# Editing a minibinder against a Mycena DUF6699 protein

The target, a DUF6699 domain-containing protein from Mycena, or possibly one domain of it: MSPFLDRHPNARAHNLVAFADSPLLNYDISLHPSTITTHFQGVSTAGYLEPAVYPPQRAITIVTPHLPWSIPVTASNGRYVTVSDALNALYRSLRTNVTAVEFNSLGTQKLMRRASEAYAHRYMRLRGHRGYDEEKKQGVKRVDFLMGCTKFRGLSPTSSADVWRIHVS

The starting design, a 64-residue minibinder: MDWTEGGGMSKEELEEYVERFRKGEISEEDKERLEDALVDIIMKSEDFKLFREVKKVLREIEAS

Structure prediction before any mutation:
Amino acid sequence: MSPFLDRHPNARAHNLVAFADSPLLNYDISLHPSTITTHFQGVSTAGYLEPAVYPPQRAITIVTPHLPWSIPVTASNGRYVTVSDALNALYRSLRTNVTAVEFNSLGTQKLMRRASEAYAHRYMRLRGHRGYDEEKKQGVKRVDFLMGCTKFRGLSPTSSADVWRIHVS
Amino acid sequence: MDWTEGGGMSKEELEEYVERFRKGEISEEDKERLEDALVDIIMKSEDFKLFREVKKVLREIEAS
């Protein structure tokens, strides 16, 4: 069965978060969504309140092979998940501390080393700044399973209308 | 195996190295090179099936 036949036939993501070679948002998902910039005029702040996906869903789940956890997104307006809801849920979920059992689920020393390096690089960005000691103390976070590949590339549909794949680089 | 290339190794080289590993006919140096190539493939992977298959082989190599 080909991947194109497995997709929900009419599902699409909002242009702000659709997977693209040149995403509209310049966003490092290890950082708070307030750090998002765009390279193009015409990206309005009203777009963040529009449905993240079409047809609109009251909840979605974001997935990637790089994470053993799914990322639930619920609608803040009680009706449909917005672009803002998806970005905020993504950030908050990835800030979750990782247990020793979860870290060992990486399964190999090479992958554990790469995740540990991502963790170190993440807190070292704060060297000399407020928050360094706390960031280091908290240890490995779920975002570190992305091995430092935290540039948001967008969401693409899956065969389920409420499950969306995130792309990072 | 339908793996893409990675870590400076072609698909054909990857298949050869995996075969040699499974036969117990691989040097420690070449085993390390195979592991690095598999990690590179994982880092580039967007396919759940490929990710699981490569991770399984990596786990086999480390356990050997």

One side of the target site was a helix carrying Q109, K110, L111 and R114, preceded by T108. The other comprised the P65–H66 loop and a strand running from R165 to V168, with M147 nearby. The binder approached with its second and third helices and the loop joining them, and its E32 and D36 formed salt bridges to target K110. All structures and outcomes here are a model's predictions, plausible but untested by experiment.

## The third helix and the connecting loop

Trial 1 made L58M in the binder's third helix, where the leucine rested against target T108 and L111. The variant was predicted to bind worse. Methionine kept only L111, while binder K55 lost touch with target L106 and binder E62 lost its hydrogen bond to the K110 backbone. A flexible, unbranched chain probably filled this space less snugly, and leucine stayed.

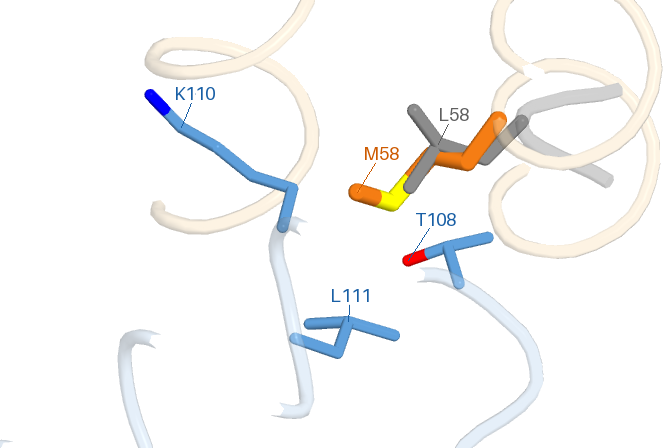
L58M beside target T108, K110 and L111, with the old side chain in gray, the new one in orange and target residues in blue. Throughout, dashed lines are the polar contacts of just the one model drawn; the description keeps to bonds found in a majority of the models.

Trial 2 made D47W in the connecting loop, where the aspartate only grazed target P65. The predicted effect was strongly negative, and the edit was dropped. The model could no longer place the binder reliably. So faint an original contact explains little, though the large indole may have crowded the interface or disturbed the turn.

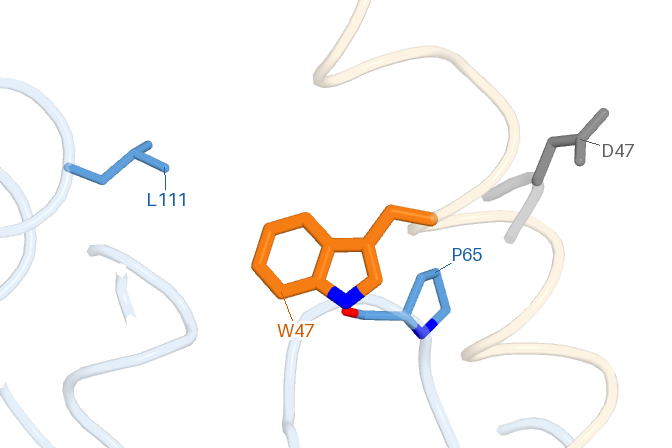
D47W near target P65 and L111, overlaid on the earlier design's pose.

Trial 3 made F51I in the third helix, replacing a ring that lay against target P65 and H66. This was predicted to strengthen binding, and it became the best design so far. Isoleucine kept only P65, but binder V39 gained target L111 and binder R59 gained T108. Meanwhile binder F48 left V63, and binder K55 lost its hydrogen bonds to the S105 and L106 backbone. The smaller side chain may have let the helices settle differently, in a trade that was favorable overall.

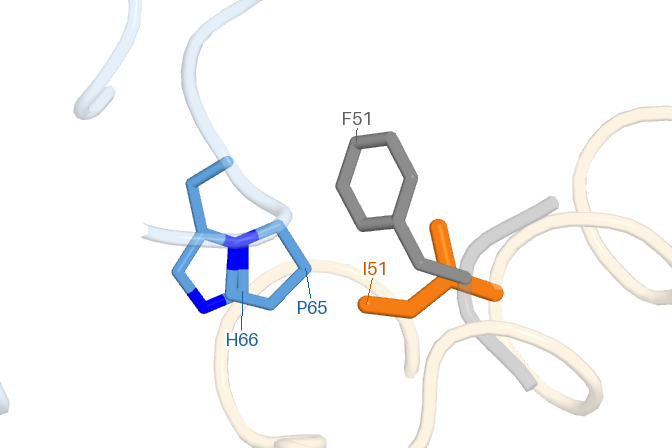
F51I beside target P65 and H66.

## Around the target's T108–R114 segment

Trial 4 made E35Y in the second helix, where the glutamate leaned on target K110. The variant was much less likely to bind, by the model, and was discarded. No dependable binding arrangement emerged. Removing a negative charge beside the lysine was a plausible cost, perhaps compounded by the ring's bulk.

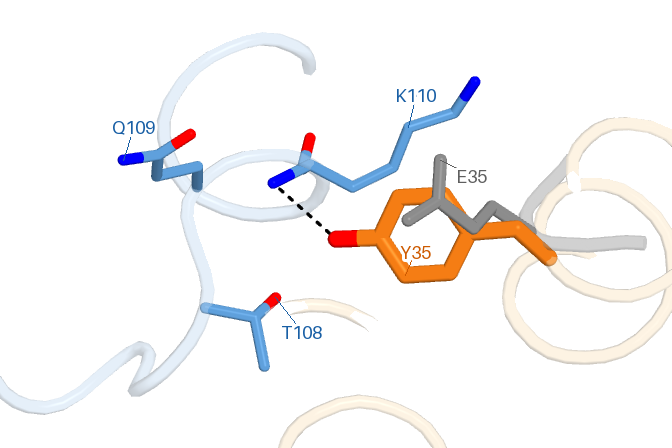
E35Y near target T108, Q109 and K110.

Trial 5 made R59Q in the third helix, at an arginine touching target T108. Predicted binding was essentially unchanged, so arginine remained. Glutamine touched T108 too, suggesting that this contact needed no positive charge. Elsewhere, binder E46 stopped packing against target H167.

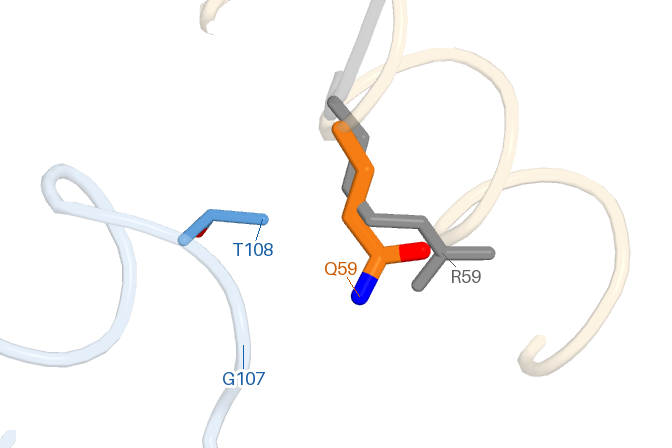
R59Q beside target G107 and T108.

Trial 6 made E62Q. The glutamate lay against target T108 and Q109 and hydrogen-bonded to the backbone of Q109 and K110. The predicted effect was neutral, and the edit was not adopted. Glutamine preserved the packing and the Q109 bond, although the K110 bond disappeared and binder L58 slipped off T108. An amide can accept a backbone hydrogen bond much as a carboxylate does, which probably made it an adequate substitute.

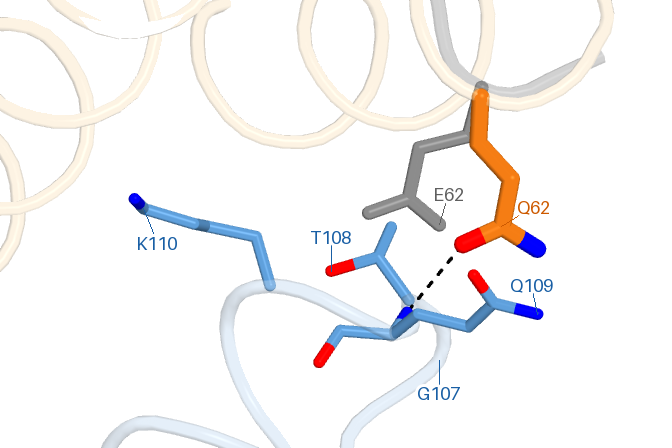
E62Q beside target G107, T108, Q109 and K110.

Trial 7 made L58F, at a leucine then nestled among target T108, K110 and L111. It was predicted to bind far worse and was set aside. The binder's placement became uncertain. Since methionine had also fared poorly, the position seemed to require leucine's shape as well as its hydrophobicity.

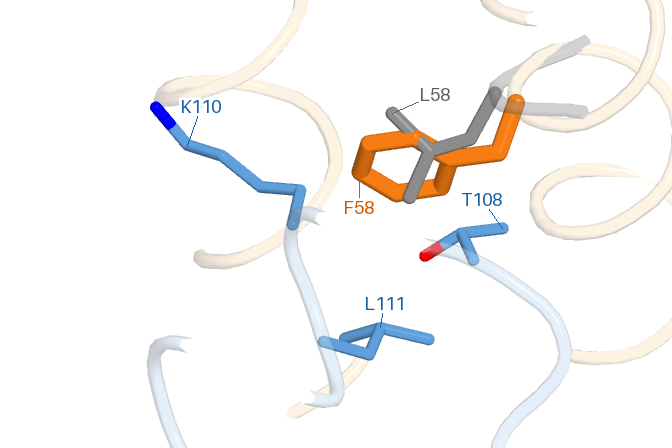
L58F beside target T108, K110 and L111.

Trial 8 made D36M in the second helix, where the aspartate by then formed salt bridges with target K110 and R114. The edit was predicted to weaken binding, so aspartate stayed. Methionine found no lasting contact with the target, and losing the charge pairing was the likely cause.

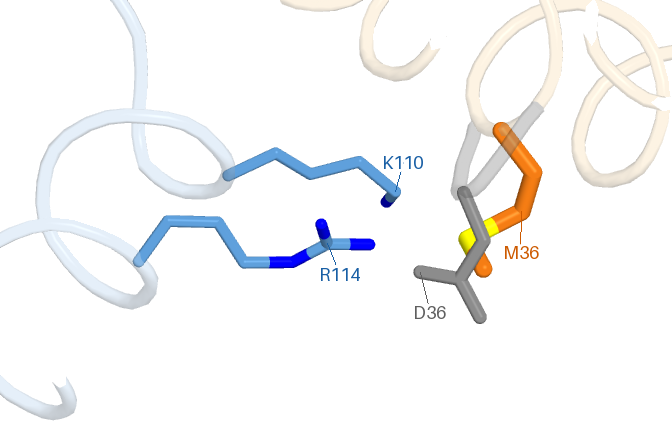
D36M near target K110 and R114.

## The H66 loop and its neighbors

Trial 9 made E46Y in the connecting loop, where the glutamate touched and hydrogen-bonded to target H167. The variant was predicted to bind far better and became the best design so far. Tyrosine lay against P65, H66, R165 and H167 and hydrogen-bonded to the V168 backbone, while binder L58 lost T108. The likely advantage was a broad ring that could fill the space between target loop and strand, tipped with a hydroxyl able to satisfy a backbone group.

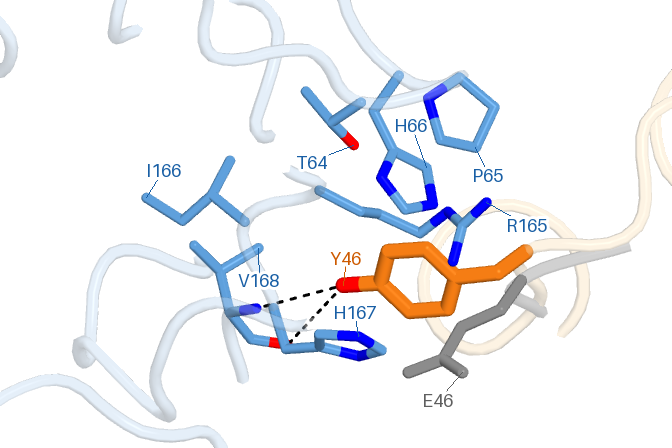
E46Y among target P65, H66, R165, H167 and V168.

Trial 10 made I42R in the second helix, at a residue whose backbone hydrogen-bonded to target H66. The predicted effect was sharply negative, and isoleucine was retained. The model found no convincing docked arrangement. A backbone bond alone does not explain a side-chain preference, but a long, charged arginine may have been ill suited to the nonpolar surroundings of target L111 and M147.

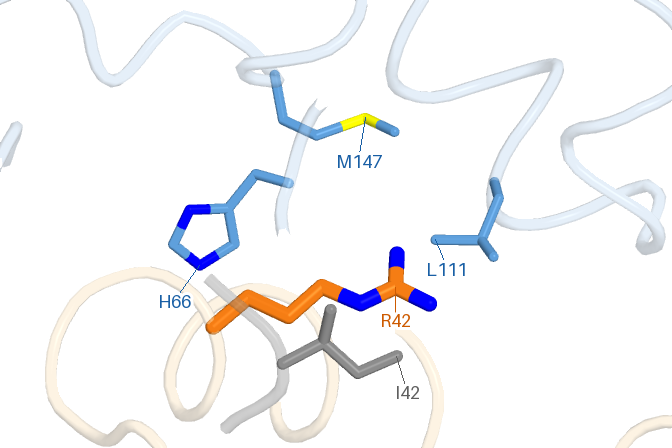
I42R near target H66, L111 and M147, overlaid on the earlier design's pose.

Trial 11 combined E35R, M43K, D47N and R59K. Binder E35 touched target K110, R59 touched T108, and D47 had no persistent partner. M43 lay against H66, L146, M147 and C149, with a backbone hydrogen bond to H66. The combination was far less likely to bind, by the model, and was rejected. Its position on the target was unresolved. Arginine beside K110 and lysine in a largely hydrophobic patch were both plausible liabilities, but neither was isolated.

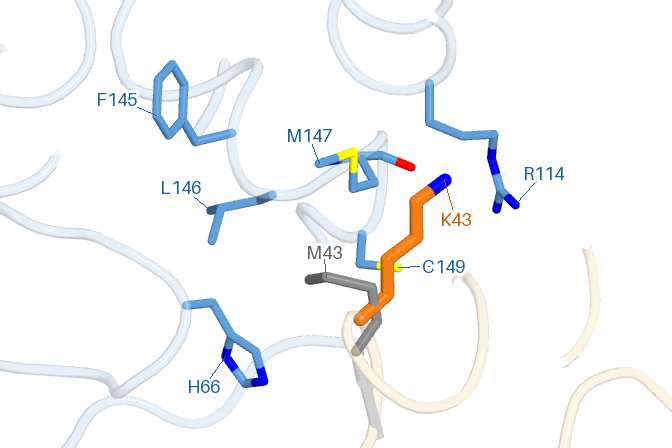
M43K near target H66, L146, M147 and C149, overlaid on the earlier design's pose.

## The binder's N-terminus and the edges of the interface

Trial 12 made G7A in the N-terminal loop, where glycine had no stable contact with the target. Predicted binding stayed about level, and glycine was kept. Alanine made no contact either, so the added methyl probably had little to influence.

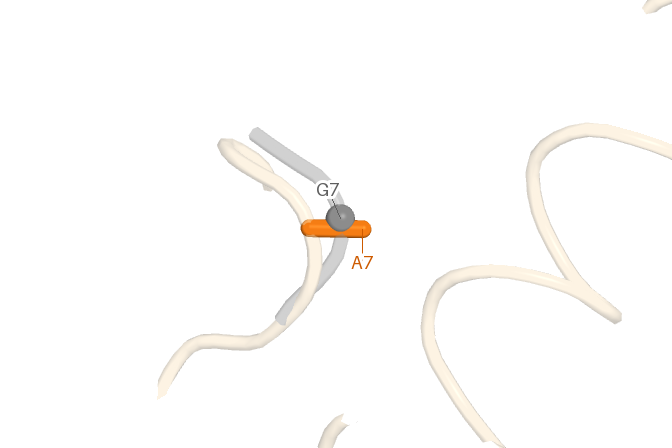
G7A, with no target residue close enough to draw.

Trial 13 made M1I, another position clear of the target. Again the predicted effect was negligible, and the edit was left behind. Isoleucine also stayed clear. Binder L58 regained target T108 and binder K55 lost L111, shifts with no evident link to so remote an edit.

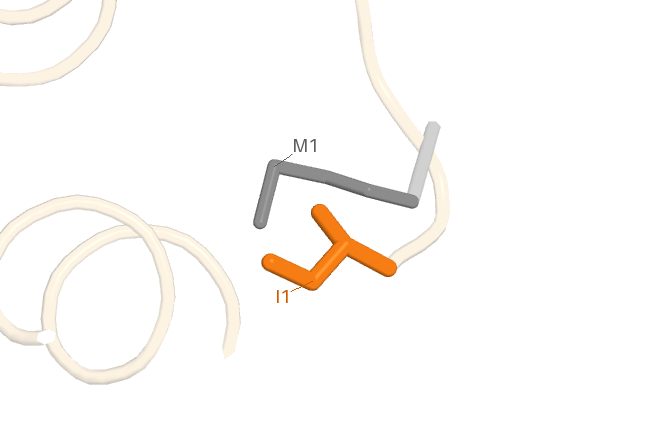
M1I, with no target residue close enough to draw.

Trial 14 combined T4P, M9L, F48T and E62Q. Binder T4 and M9 were out of contact, F48 rested on target P65, and E62 touched T108 and Q109 while bonding to the Q109 and K110 backbone. The set was predicted to bind better, and all four edits entered the best design so far. P4 and L9 remained out of contact, T48 merely brushed P65, and Q62 kept everything except the K110 bond. These contacts did not explain the gain. E62Q alone had been neutral in an earlier design, and no single edit could be credited.

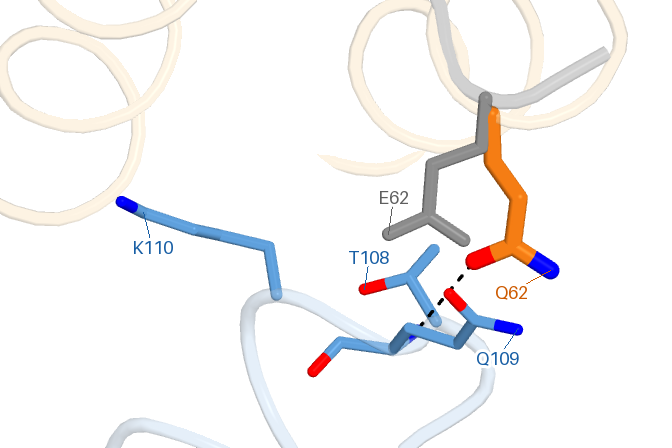
E62Q beside target T108, Q109 and K110.

## Across both sides of the site

Trial 15 made E35K, reversing the charge of a residue lying against target K110. This was predicted to weaken binding and was not carried forward. Lysine still touched K110. Binder L58 gained T108, but M43 lost C149 and K55 lost L111. Together with E35Y, the result suggested that an acid was useful beside this basic patch, even without a defined salt bridge.

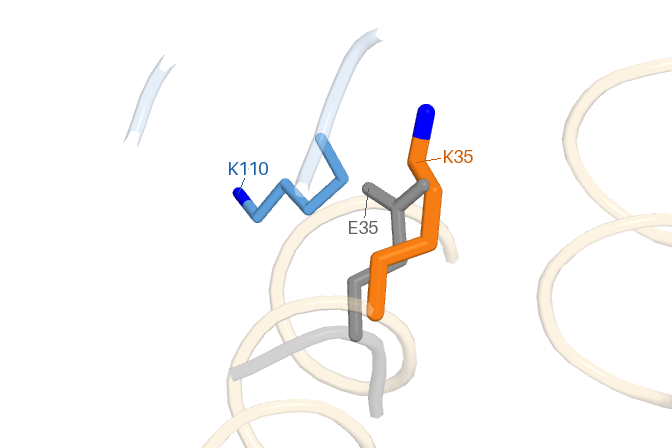
E35K beside target K110.

Trial 16 combined D36A, I42Y, Y46Q and L58V. Binder D36 paired with target K110 and R114, the I42 backbone bonded to H66, and L58 touched K110 and L111. Y46 lay among P65, H66, R165 and H167 and bonded to V168. The variant was predicted to bind much worse and was dropped. The model gave no trustworthy complex. Losing the acid, the tyrosine ring and leucine's shape together probably undermined both sides of the site, though the cost could not be apportioned.

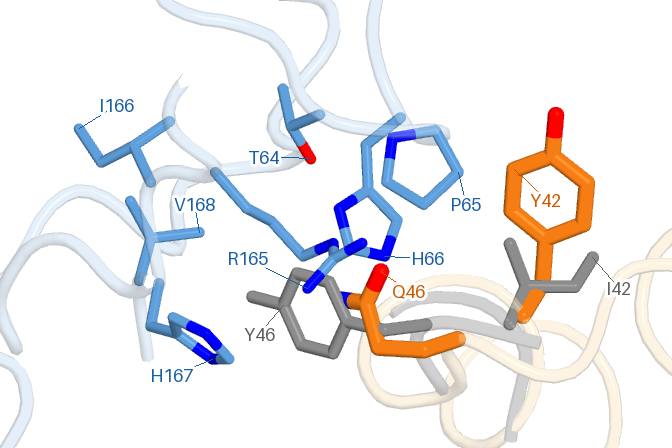
Y46Q and I42Y near target P65, H66, R165, H167 and V168, overlaid on the earlier design's pose.

Trial 17 combined Y46W, K55Y, L58F and Q62R. Binder Y46 and L58 had the contacts just described, K55 touched target L111, and Q62 met T108 and Q109, bonding to the latter's backbone. The predicted effect was heavily negative, and none was kept. The binder had no well-defined placement. Every replacement added bulk, so crowding was plausible. L58F had already been damaging alone, which left the individual effects of the others unknown.

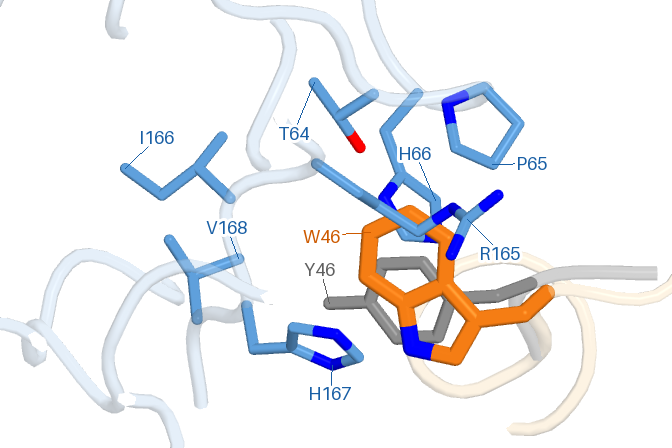
Y46W near target P65, H66, R165, H167 and V168, overlaid on the earlier design's pose.

Trial 18 revisited R59Q in the updated design, where arginine still touched target T108. Predicted binding hardly moved, and arginine stayed. Glutamine held the same contact, again suggesting that the charge was dispensable.

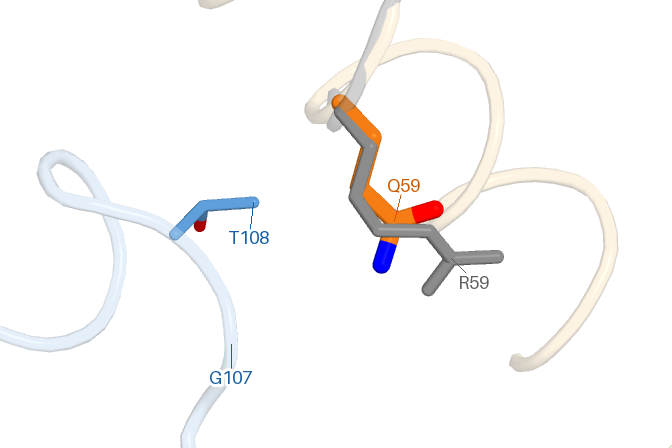
R59Q beside target G107 and T108.

Trial 19 made R59K at that same contact with target T108. The variant was about as likely to bind, by the model, and was not adopted. Lysine also reached T108, probably because any of these long polar side chains could offer a few methylenes to the threonine.

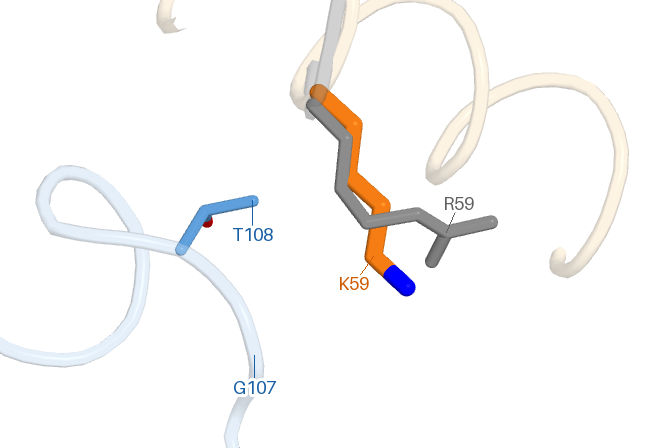
R59K beside target G107 and T108.

## The resulting interface

The best design overall came from trial 14 and carried T4P, M9L, E46Y, F48T, F51I and E62Q. It was predicted to bind far better than the starting design, with a confidently modelled interface.

Its sequence: MDWPEGGGLSKEELEEYVERFRKGEISEEDKERLEDALVDIIMKSYDTKLIREVKKVLREIQAS

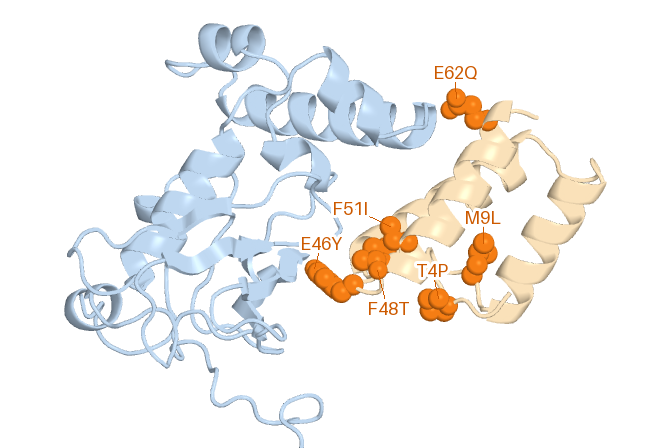
The final complex, with the target in pale blue, the binder in pale orange and side chains that differ from the start as orange spheres.

For this target, the predictions favor tyrosine at binder position 46, lying between target P65, H66, R165 and H167 and bonding to the V168 backbone. Beside it, the backbone of binder I42, M43 and S45 hydrogen-bonded to H66. Facing target K110 and R114, they favor an acidic second helix, with E35 and D36 supported by substitutions and E32 by its modelled salt bridge alone.

The favored packing uses moderately sized hydrophobic residues: isoleucine at binder 51 against target P65, leucine at 58 against K110 and L111, and isoleucine at 42. Binder V39 on L111 and M43 on the L146–C149 patch also contribute contacts, though neither was tested alone. Position 62 accepts glutamate or glutamine against the Q109 backbone, and 59 tolerates arginine, lysine or glutamine. The predictions argue against removing the acids at 35 and 36, putting arginine at 42 or tryptophan at 47, and replacing L58 with methionine or phenylalanine.